# Antibody substitutions at the surface of a ketosteroid isomerase-like protein

The target is a ketosteroid isomerase-like protein from Bacteroidota: MSNREILEKANEAFSRGDYEGFLTYCTEDTKWTYVGDRILDGKDKVREYLANAYDESTFQINRYVESGDDLVAIGSIQLKDDRGKIVNYAFCDVWKFRDGKMAELNAFVIKN

The starting binder is an antibody Fv, with heavy and light variable domains: VH: EVQLVQSGAEVKKPGESLKISCKGSGYDFSSSRAGWVRQMPGKGLEWMGDIKLKHSIAYYSEKFKVQVTISADKSISTAYLQWSSLKASDTAMYYCARTRSSSRLYFAYWGQGTLVTVSS VL: DIVMTQTPLSLSVTPGQPASISCRSSQSLSSILHPNGLHWYLQKPGQSPQLLIYEVSNRAEGVPDRFSGSGSGTDFTLKISRVEAEDVGVYYCMQTLEFPRTFGQGTKVEIK

In silico complex, binder last:
């Protein structure tokens, strides 16, 4: 499987609430950096983040850029605020893979 | 008009099992999280865990993880808290609470509480 | 676990006077995609807890405008501009940034 296919399968597991299934695609030492926000160091922190995820969000990946072990996913997220109004975000997720697993994320998320 | 109605008070002996319930009405049961909060006599509030109803996935405080089971029956809009073997230290008030949505994590609605007394 | 520390633990107030309750978290509650995870509850004598303030500063339905919340990062405050007899009870802050969700110890508010 390509790194893109691995990410797509992980995202499918996430969308159905199968967070343990998602985590099978991550290295044990996976590290997610939300730039300017916080760092999720290790599978346990990532598990917590996924479990708290905004289920009523929608997101679309519009473009991929692949090079070696790096995969960049670029797209948008729609979240409802506390009044039900849609708030749009742009994202750029820089994934680094190791041995066919997601080892690092550097996520850039900007409110539109 | 949102209502959370909990099952009645329980008096049990150590080692007995117990399953208490919380029935919701006036909202879409499956679009939120149902949580359980313990209050020991004269003490503050402790989050025990919650269940994300869309996917039926429960998350627990480590303190309670092996002691209780949180579950739900979506067909009757009911969440459950269950012990396989009660201890005297389980004597407390148990509140169910519901988030406004699966993503809004504050407890917007609370049940009336179920008093559980465990004594020999 | 994120420890929530409330001060004072007890507060005796002359009716009509202001009251202020502090809640401090052991780590920042700020997040880009996760709503501000600091909430306030009131438990009146003999009653269930009730939501007072959600996501730092939003009053729940039916909560009088004499209640206000503020803060960011690790430091949060609940203010009552004029305490009334019906405001007696125990006030709790709660964080929802991470599992386990954690409450402060409570602040008992009494009328002098």
């Amino acid at each position: 499987m390509s790194n893109r296919e691995i990410l797509e399968k992980a995202n499918e597991a996430f969308s159905r609430g199968d967070y343990e299934g998602f985590l099978t695609y991550c290295t044990e030492d996976t590290k997610w950096t939300y730039v300017g926000d916080r760092i999720l160091d290790g599978k346990d922190k990532v598990r917590e983040y996924l479990a708290n995820a905004y289920d009523e969000s929608t997101f679309q990946i519009n473009r991929y850029v692949e090079s070696g072990d790096d995969l960049v996913a670029i797209g948008s997220i729609q979240l409802k605020d506390d009044r039900g109004k849609i708030v749009n975000y742009a994202f750029c997720d820089v994934w680094k893979f190791r041995d066919g697993k997601m080892a690092e994320l550097n996520a850039f998320v900007i409110k539109n | 008009e949102v209502q959370l109605v909990q099952s009645g008070a329980e008096v049990k002996k150590p080692g007995e099992s117990l399953k208490i319930s919380c029935k919701g009405s006036g909202y879409d049961f499956s679009s939120s999280r149902a949580g359980w909060v313990r209050q020991m006599p004269g003490k503050g509030l402790e989050w025990m865990g919650d269940i994300k109803l869309k996917h039926s996935i429960a998350y627990y405080s480590e303190k309670f993880k092996v002691q209780v089971t949180i579950s739900a029956d979506k067909s009757i809009s009911t969440a459950y808290l269950q012990w396989s073997s009660l201890k005297a230290s389980d004597t407390a008030m148990y509140y169910c609470a519901r988030t406004r949505s699966s993503s809004r994590l504050y407890f917007a609605y609370w049940g009336q509480g179920t008093l559980v007394t465990v004594s020999s | 676990d994120i420890v929530m520390t409330q001060t004072p633990l007890s507060l005796s107030v002359t009716p009509g006077q202001p009251a202020s309750i502090s809640c401090r978290s052991s780590q920042s509650l700020s997040s880009i995609l996760h709503p501000n995870g600091l909430h306030w509850y009131l438990q009146k004598p003999g009653q269930s807890p009730q939501l007072l303030i959600y996501e730092v500063s939003n009053r729940a339905e039916g909560v009088p405008d004499r209640f206000s919340g503020s803060g960011s990062g690790t430091d949060f405050t609940l203010k009552i501009s004029r305490v009334e007899a019906e405001d007696v009870g125990v006030y709790y802050c709660m964080q929802t940034l991470e599992f386990p969700r954690t409450f402060g110890q409570g602040t008992k508010v009494e009328i002098k």

Binder residues carry the prefix H: or L:, target residues carry none, and numbering runs sequentially along each chain. The heavy chain faces R16, G17 and Y19, the loop around Y54 and D55, and another loop bearing D82. The light chain reaches the strand residues D37, Y89 and V109, and both chains meet the end of a helix at A51 and N52.

All structures and binding effects here come from computational prediction, not laboratory measurement. Each step is compared with the working design, the best variant up to that point.

## CDR-L1 and the target's strands

Step 1 tests L:S30G + L:L33G, and the predicted verdict is a large loss. Position L:30 only grazes D37 with either residue. L:L33, however, rests against Y89 and V109, and glycine gives that up for a faint touch on L79. Elsewhere, L:S31 gains a hydrogen bond to D37 and H:H55 loses one to the R16 backbone. Lost hydrophobic packing is a likely cause, but two glycines may also loosen the loop, and the effects cannot be separated. The starting design stays.

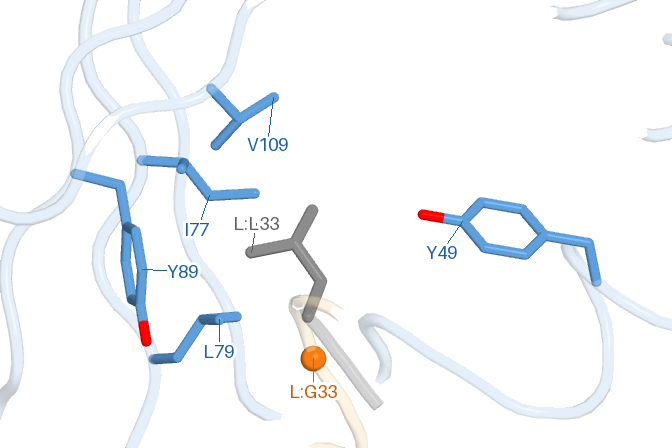
L:L33G beside target Y89, V109 and L79, with the old side chain in gray, the new one in orange and target residues in blue. These views use one predicted model apiece and draw its polar contacts as dashes; the discussion ignores those that don't recur across predictions.

In step 2, L:H34Y is predicted to preserve affinity. The histidine only brushes N52, whereas tyrosine lies against Y54. Nearby, L:P35 also meets Y54, and L:L33 reaches L79. The added contacts bring no clear benefit, so the histidine is retained.

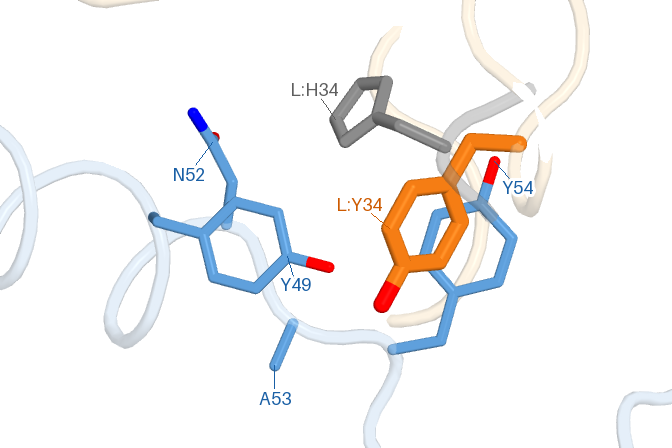
L:H34Y with target Y49, N52, A53 and Y54.

## CDR-H2 and CDR-L1 across the site

For step 3, H:H55F, predicted binding improves on the working design. Histidine sits against R16 and G17 and hydrogen-bonds to the R16 backbone. Phenylalanine cannot make that bond, but it keeps the packing and extends it to D55. H:K52 also gains a hydrogen bond to the A51 backbone, and L:H34 settles against Y54. Covering this surface with a larger, nonpolar ring may be worth more than the polar contact. H:H55F is carried forward.

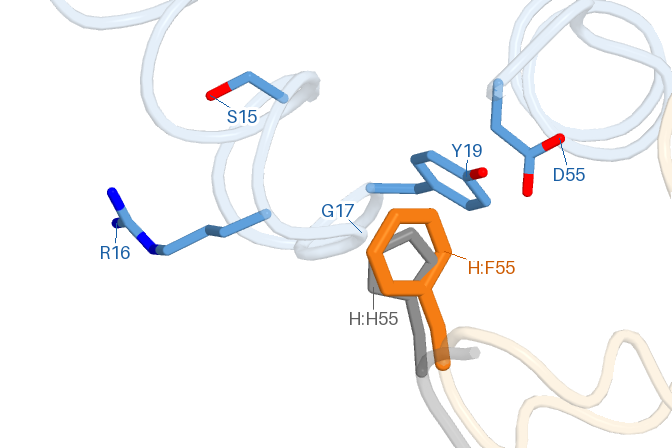
H:H55F with target R16, G17, Y19 and D55.

Step 4, L:L33F, is modelled as neutral for binding. Phenylalanine keeps leucine's contacts with Y89 and V109, along with its backbone hydrogen bond to Y54, and also reaches Y34 and I77. Leucine apparently supplies enough hydrophobic bulk for this patch already, and it stays.

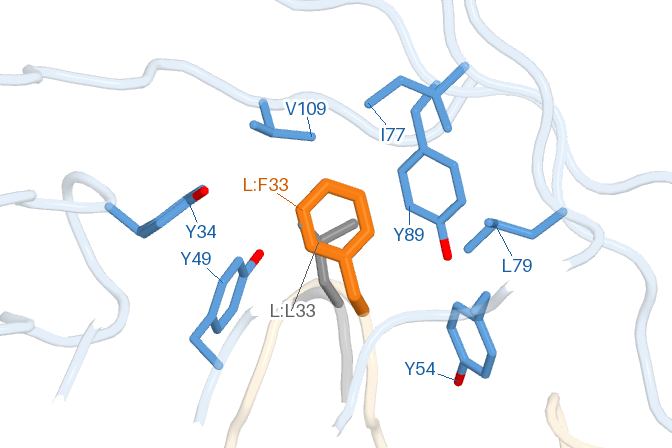
L:L33F among target Y34, Y54, I77, Y89 and V109.

With H:K54E in step 5, predicted engagement of the target wanes sharply. Lysine hydrogen-bonds to the backbone of D55, while glutamate hardly reaches that residue. A new bond from the L:F99 backbone to E48 does not compensate. The substitution removes a hydrogen-bond donor and puts a negative charge near the acidic D55 and E56, a combination that probably explains the damage. It is dropped.

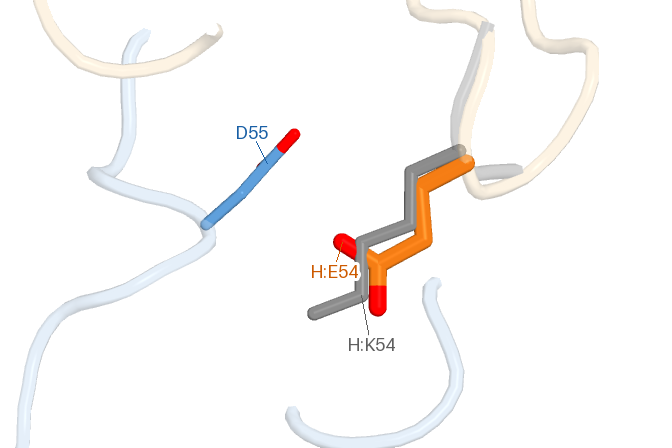
H:K54E beside target D55.

## CDR-H3, its neighbors and the acidic loops

Step 6 tests H:S103D, and the computed verdict is a gain. Serine leans on Y54 alone. Aspartate lies along Y54, D55 and E56 and hydrogen-bonds to the backbone of both acidic residues. This brings a like charge close to D55, but a carboxylate is a good acceptor for backbone NH groups, and those bonds seem to outweigh the repulsion. The contrast with H:K54E suggests that an acid can suit this loop when it has bonding partners. H:S103D joins the working design.

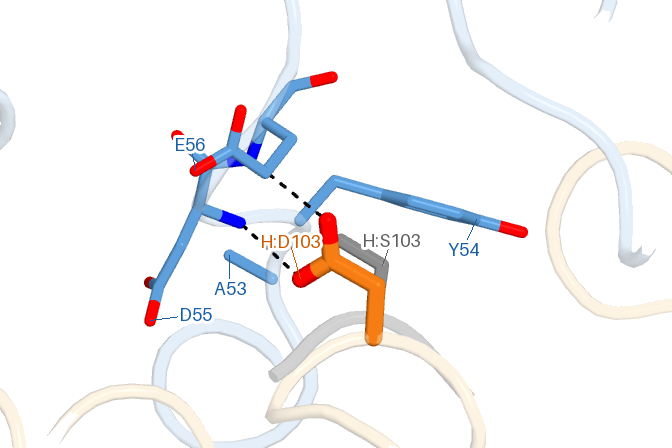
H:S103D alongside target A53, Y54, D55 and E56.

In step 7, H:D103S + L:Y54F is predicted to lower affinity. The restored serine touches Y54 and bonds to the D55 backbone, but has no hold on E56. In the light-chain framework, removing the L:Y54 hydroxyl costs a hydrogen bond to D82 and most of the contact there, although H:R104 picks up D81. Undoing step 6 plausibly accounts for the decline, and the separate effect of L:Y54F is unknown. Neither substitution is kept.

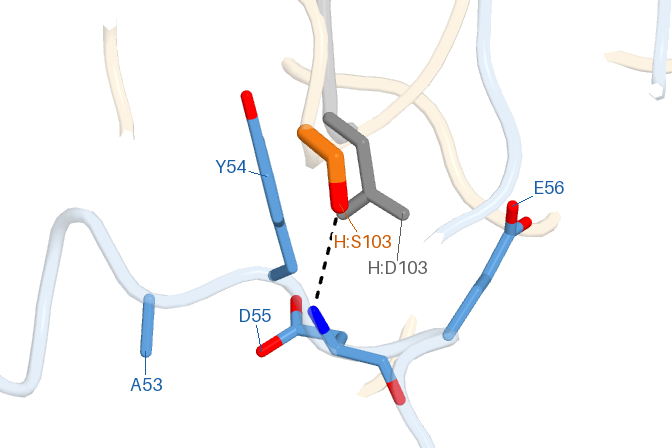
H:D103S alongside target A53, Y54, D55 and E56.

For step 8, H:R104S + L:F99L, predicted binding is stronger than in the working design. Arginine lies against D82 and bonds to the K80 backbone, whereas serine bonds directly to D82. In CDR-L3, phenylalanine covers E48, A51 and N52, and leucine retains only A51.

The surroundings shift too. H:R100 meets D82, H:Y106 hydrogen-bonds to it, and H:L105 contacts N52, while L:H34 loses a bond to the N52 backbone and L:Y54 no longer rests on D82. Smaller side chains may let CDR-H3 seat more closely, but neither substitution can be credited alone. Both are carried forward.

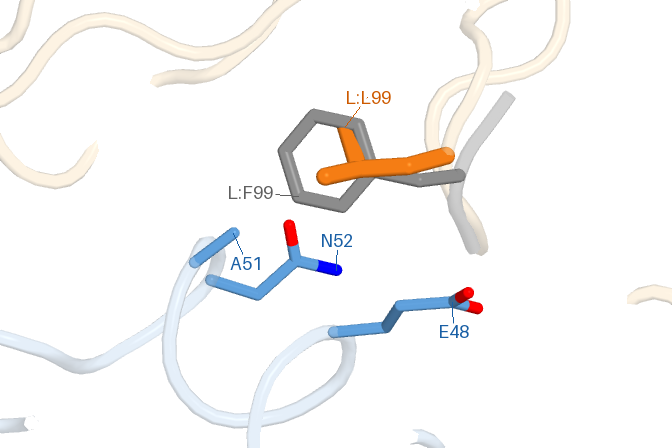
L:F99L with target E48, A51 and N52.

## Around D37 and the D82 loop

Step 9, L:I32Y + L:N58R, is computed to be unfavorable for binding. Isoleucine fits against D37, Y89 and V109, with its backbone bonded to D37 and Y89. Tyrosine keeps D37 and V109 but trades Y89 for V35 and G36, bonding to the V35 backbone. At L:58, an asparagine that skims R83 becomes an arginine pressed against it, pairing positive charges.

Some contacts form elsewhere, but H:K52, H:S102 and H:D103 each lose an interaction with A53 or D55. Either the shifted CDR-L1 packing or the charge repulsion could be responsible, and the pair is set aside.

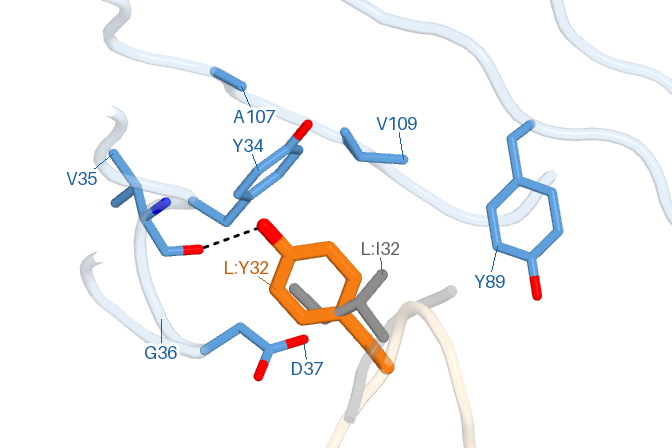
L:I32Y among target V35, G36, D37, Y89 and V109.

With H:Y106N in step 10, modelled engagement stays about the same. Asparagine keeps the hydrogen bond to D82 without the tyrosine ring's packing. H:R100 switches from resting on D82 to forming a salt bridge with it, and L:Y54 regains its packing there. Neighbors seem able to make up for the missing ring. The working design keeps tyrosine.

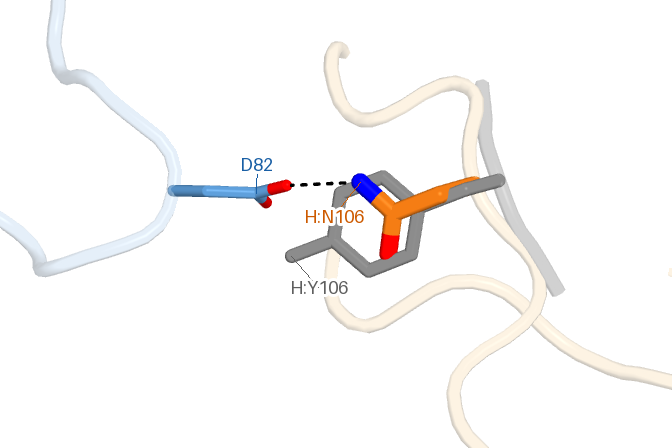
H:Y106N beside target D82.

Step 11 tests L:E55K, and the predicted verdict is neutral. Glutamate holds a negative charge near D82, and lysine replaces it with direct contact and a salt bridge. Meanwhile, H:R100 loses its packing on D82, and hydrogen bonds from L:S30 to R38 and from L:H34 to Y54 disappear. These losses may offset the better charge match, or the salt bridge may simply be worth little in water. Glutamate stays.

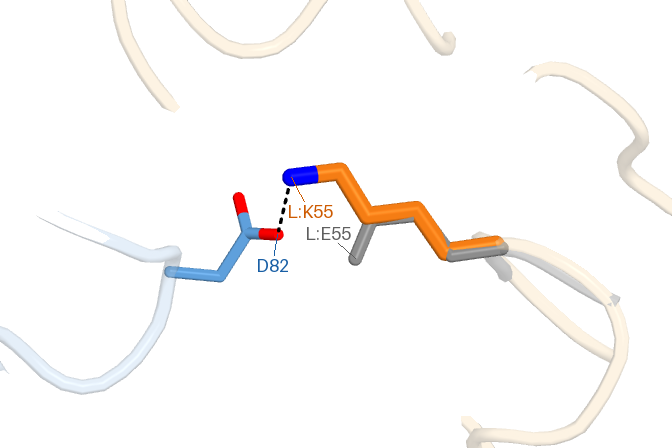
L:E55K beside target D82.

## The D55 loop, the helix end and the strands

In step 12, H:K54S is expected to preserve affinity. In the current working design the lysine rests against D55, and serine hydrogen-bonds to it instead. The same outlying contacts are lost as in step 11. Read alongside H:K54E, this suggests that the position does not need a positive charge, but does poorly with an acid that loses touch with D55. Lysine is retained.

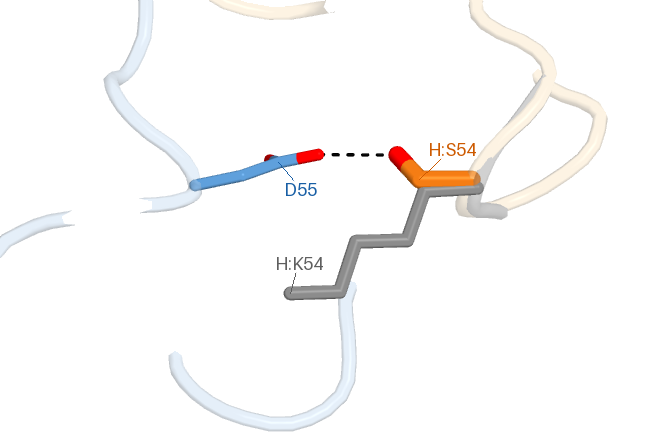
H:K54S beside target D55.

For step 13, L:L97V, predicted binding is essentially unchanged from the working design. The shorter valine loses leucine's contact with R38 but keeps the backbone hydrogen bond to N52. L:H34 exchanges packing on Y49 for a bond to the N52 backbone, and H:R100 eases off D82. A bond made by the main chain can survive a side-chain swap, which may explain the tolerance. The substitution is not adopted.

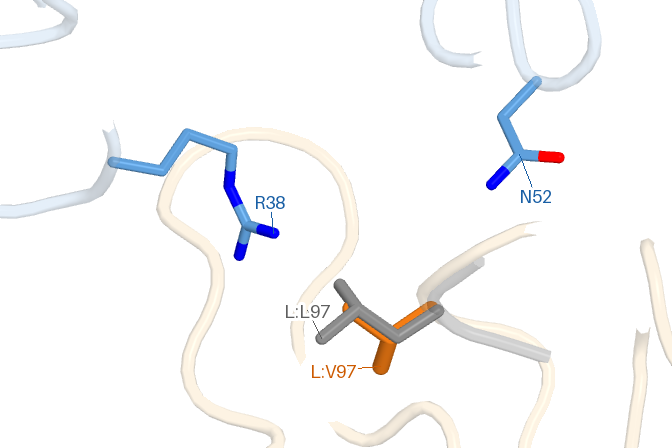
L:L97V with target R38 and N52.

Step 14, L:L33H, is predicted to be unfavorable for binding. Histidine leaves Y89 and V109, loses the backbone bond to Y54, and turns to Y34 and Y49, hydrogen-bonding to the latter. Heavy-chain contacts around D55 also rearrange. Since phenylalanine is tolerated here, polarity is a likelier problem than ring size. Leucine stays.

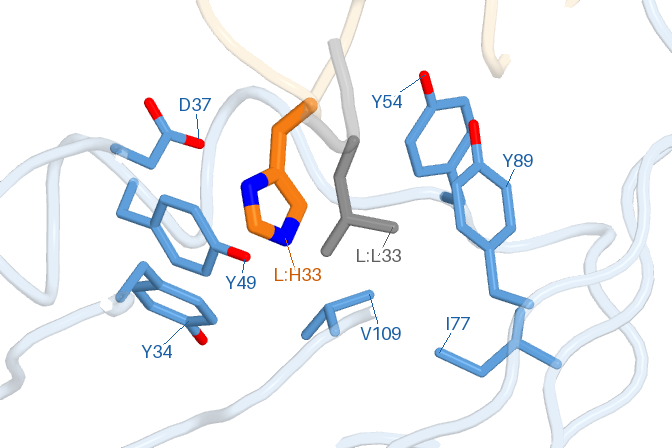
L:L33H among target Y34, Y49, Y54, Y89 and V109.

## The whole interface

The best design is the one from step 8, carrying H:H55F + H:S103D + H:R104S + L:F99L. It is predicted to bind far better than the start, and its interface is modelled with confidence.

Its sequence is: VH: EVQLVQSGAEVKKPGESLKISCKGSGYDFSSSRAGWVRQMPGKGLEWMGDIKLKFSIAYYSEKFKVQVTISADKSISTAYLQWSSLKASDTAMYYCARTRSSDSLYFAYWGQGTLVTVSS VL: DIVMTQTPLSLSVTPGQPASISCRSSQSLSSILHPNGLHWYLQKPGQSPQLLIYEVSNRAEGVPDRFSGSGSGTDFTLKISRVEAEDVGVYYCMQTLELPRTFGQGTKVEIK

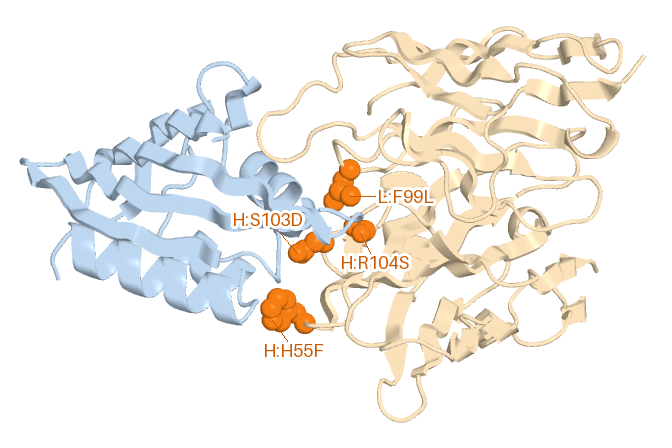
The final complex, with the target in pale blue, the binder in pale orange and side chains that differ from the start as orange spheres.

The predictions favor a hydrophobic side chain at L:33, leucine or phenylalanine, against Y89 and V109. They also favor phenylalanine at H:55 over R16 and G17, and aspartate at H:103 bonded to the backbone of D55 and E56. The smaller H:S104 and L:L99 are favored as a pair. The salt bridge from H:K52 to D55 and the bonds from H:R33 and L:R101 to the helix end appear in both the starting and final models, though no step tests them.

There is latitude at H:54 for lysine or serine, and the alternatives tried at H:106, L:34, L:55 and L:97 change predicted binding little. The predictions disfavor glutamate at H:54, histidine at L:33, paired glycines at L:30 and L:33, and the combinations L:I32Y + L:N58R and H:D103S + L:Y54F. Overall, they favor a binder that keeps the hydrophobic strand patch covered and places an acid beside D55 only where it can bond to the loop's backbone.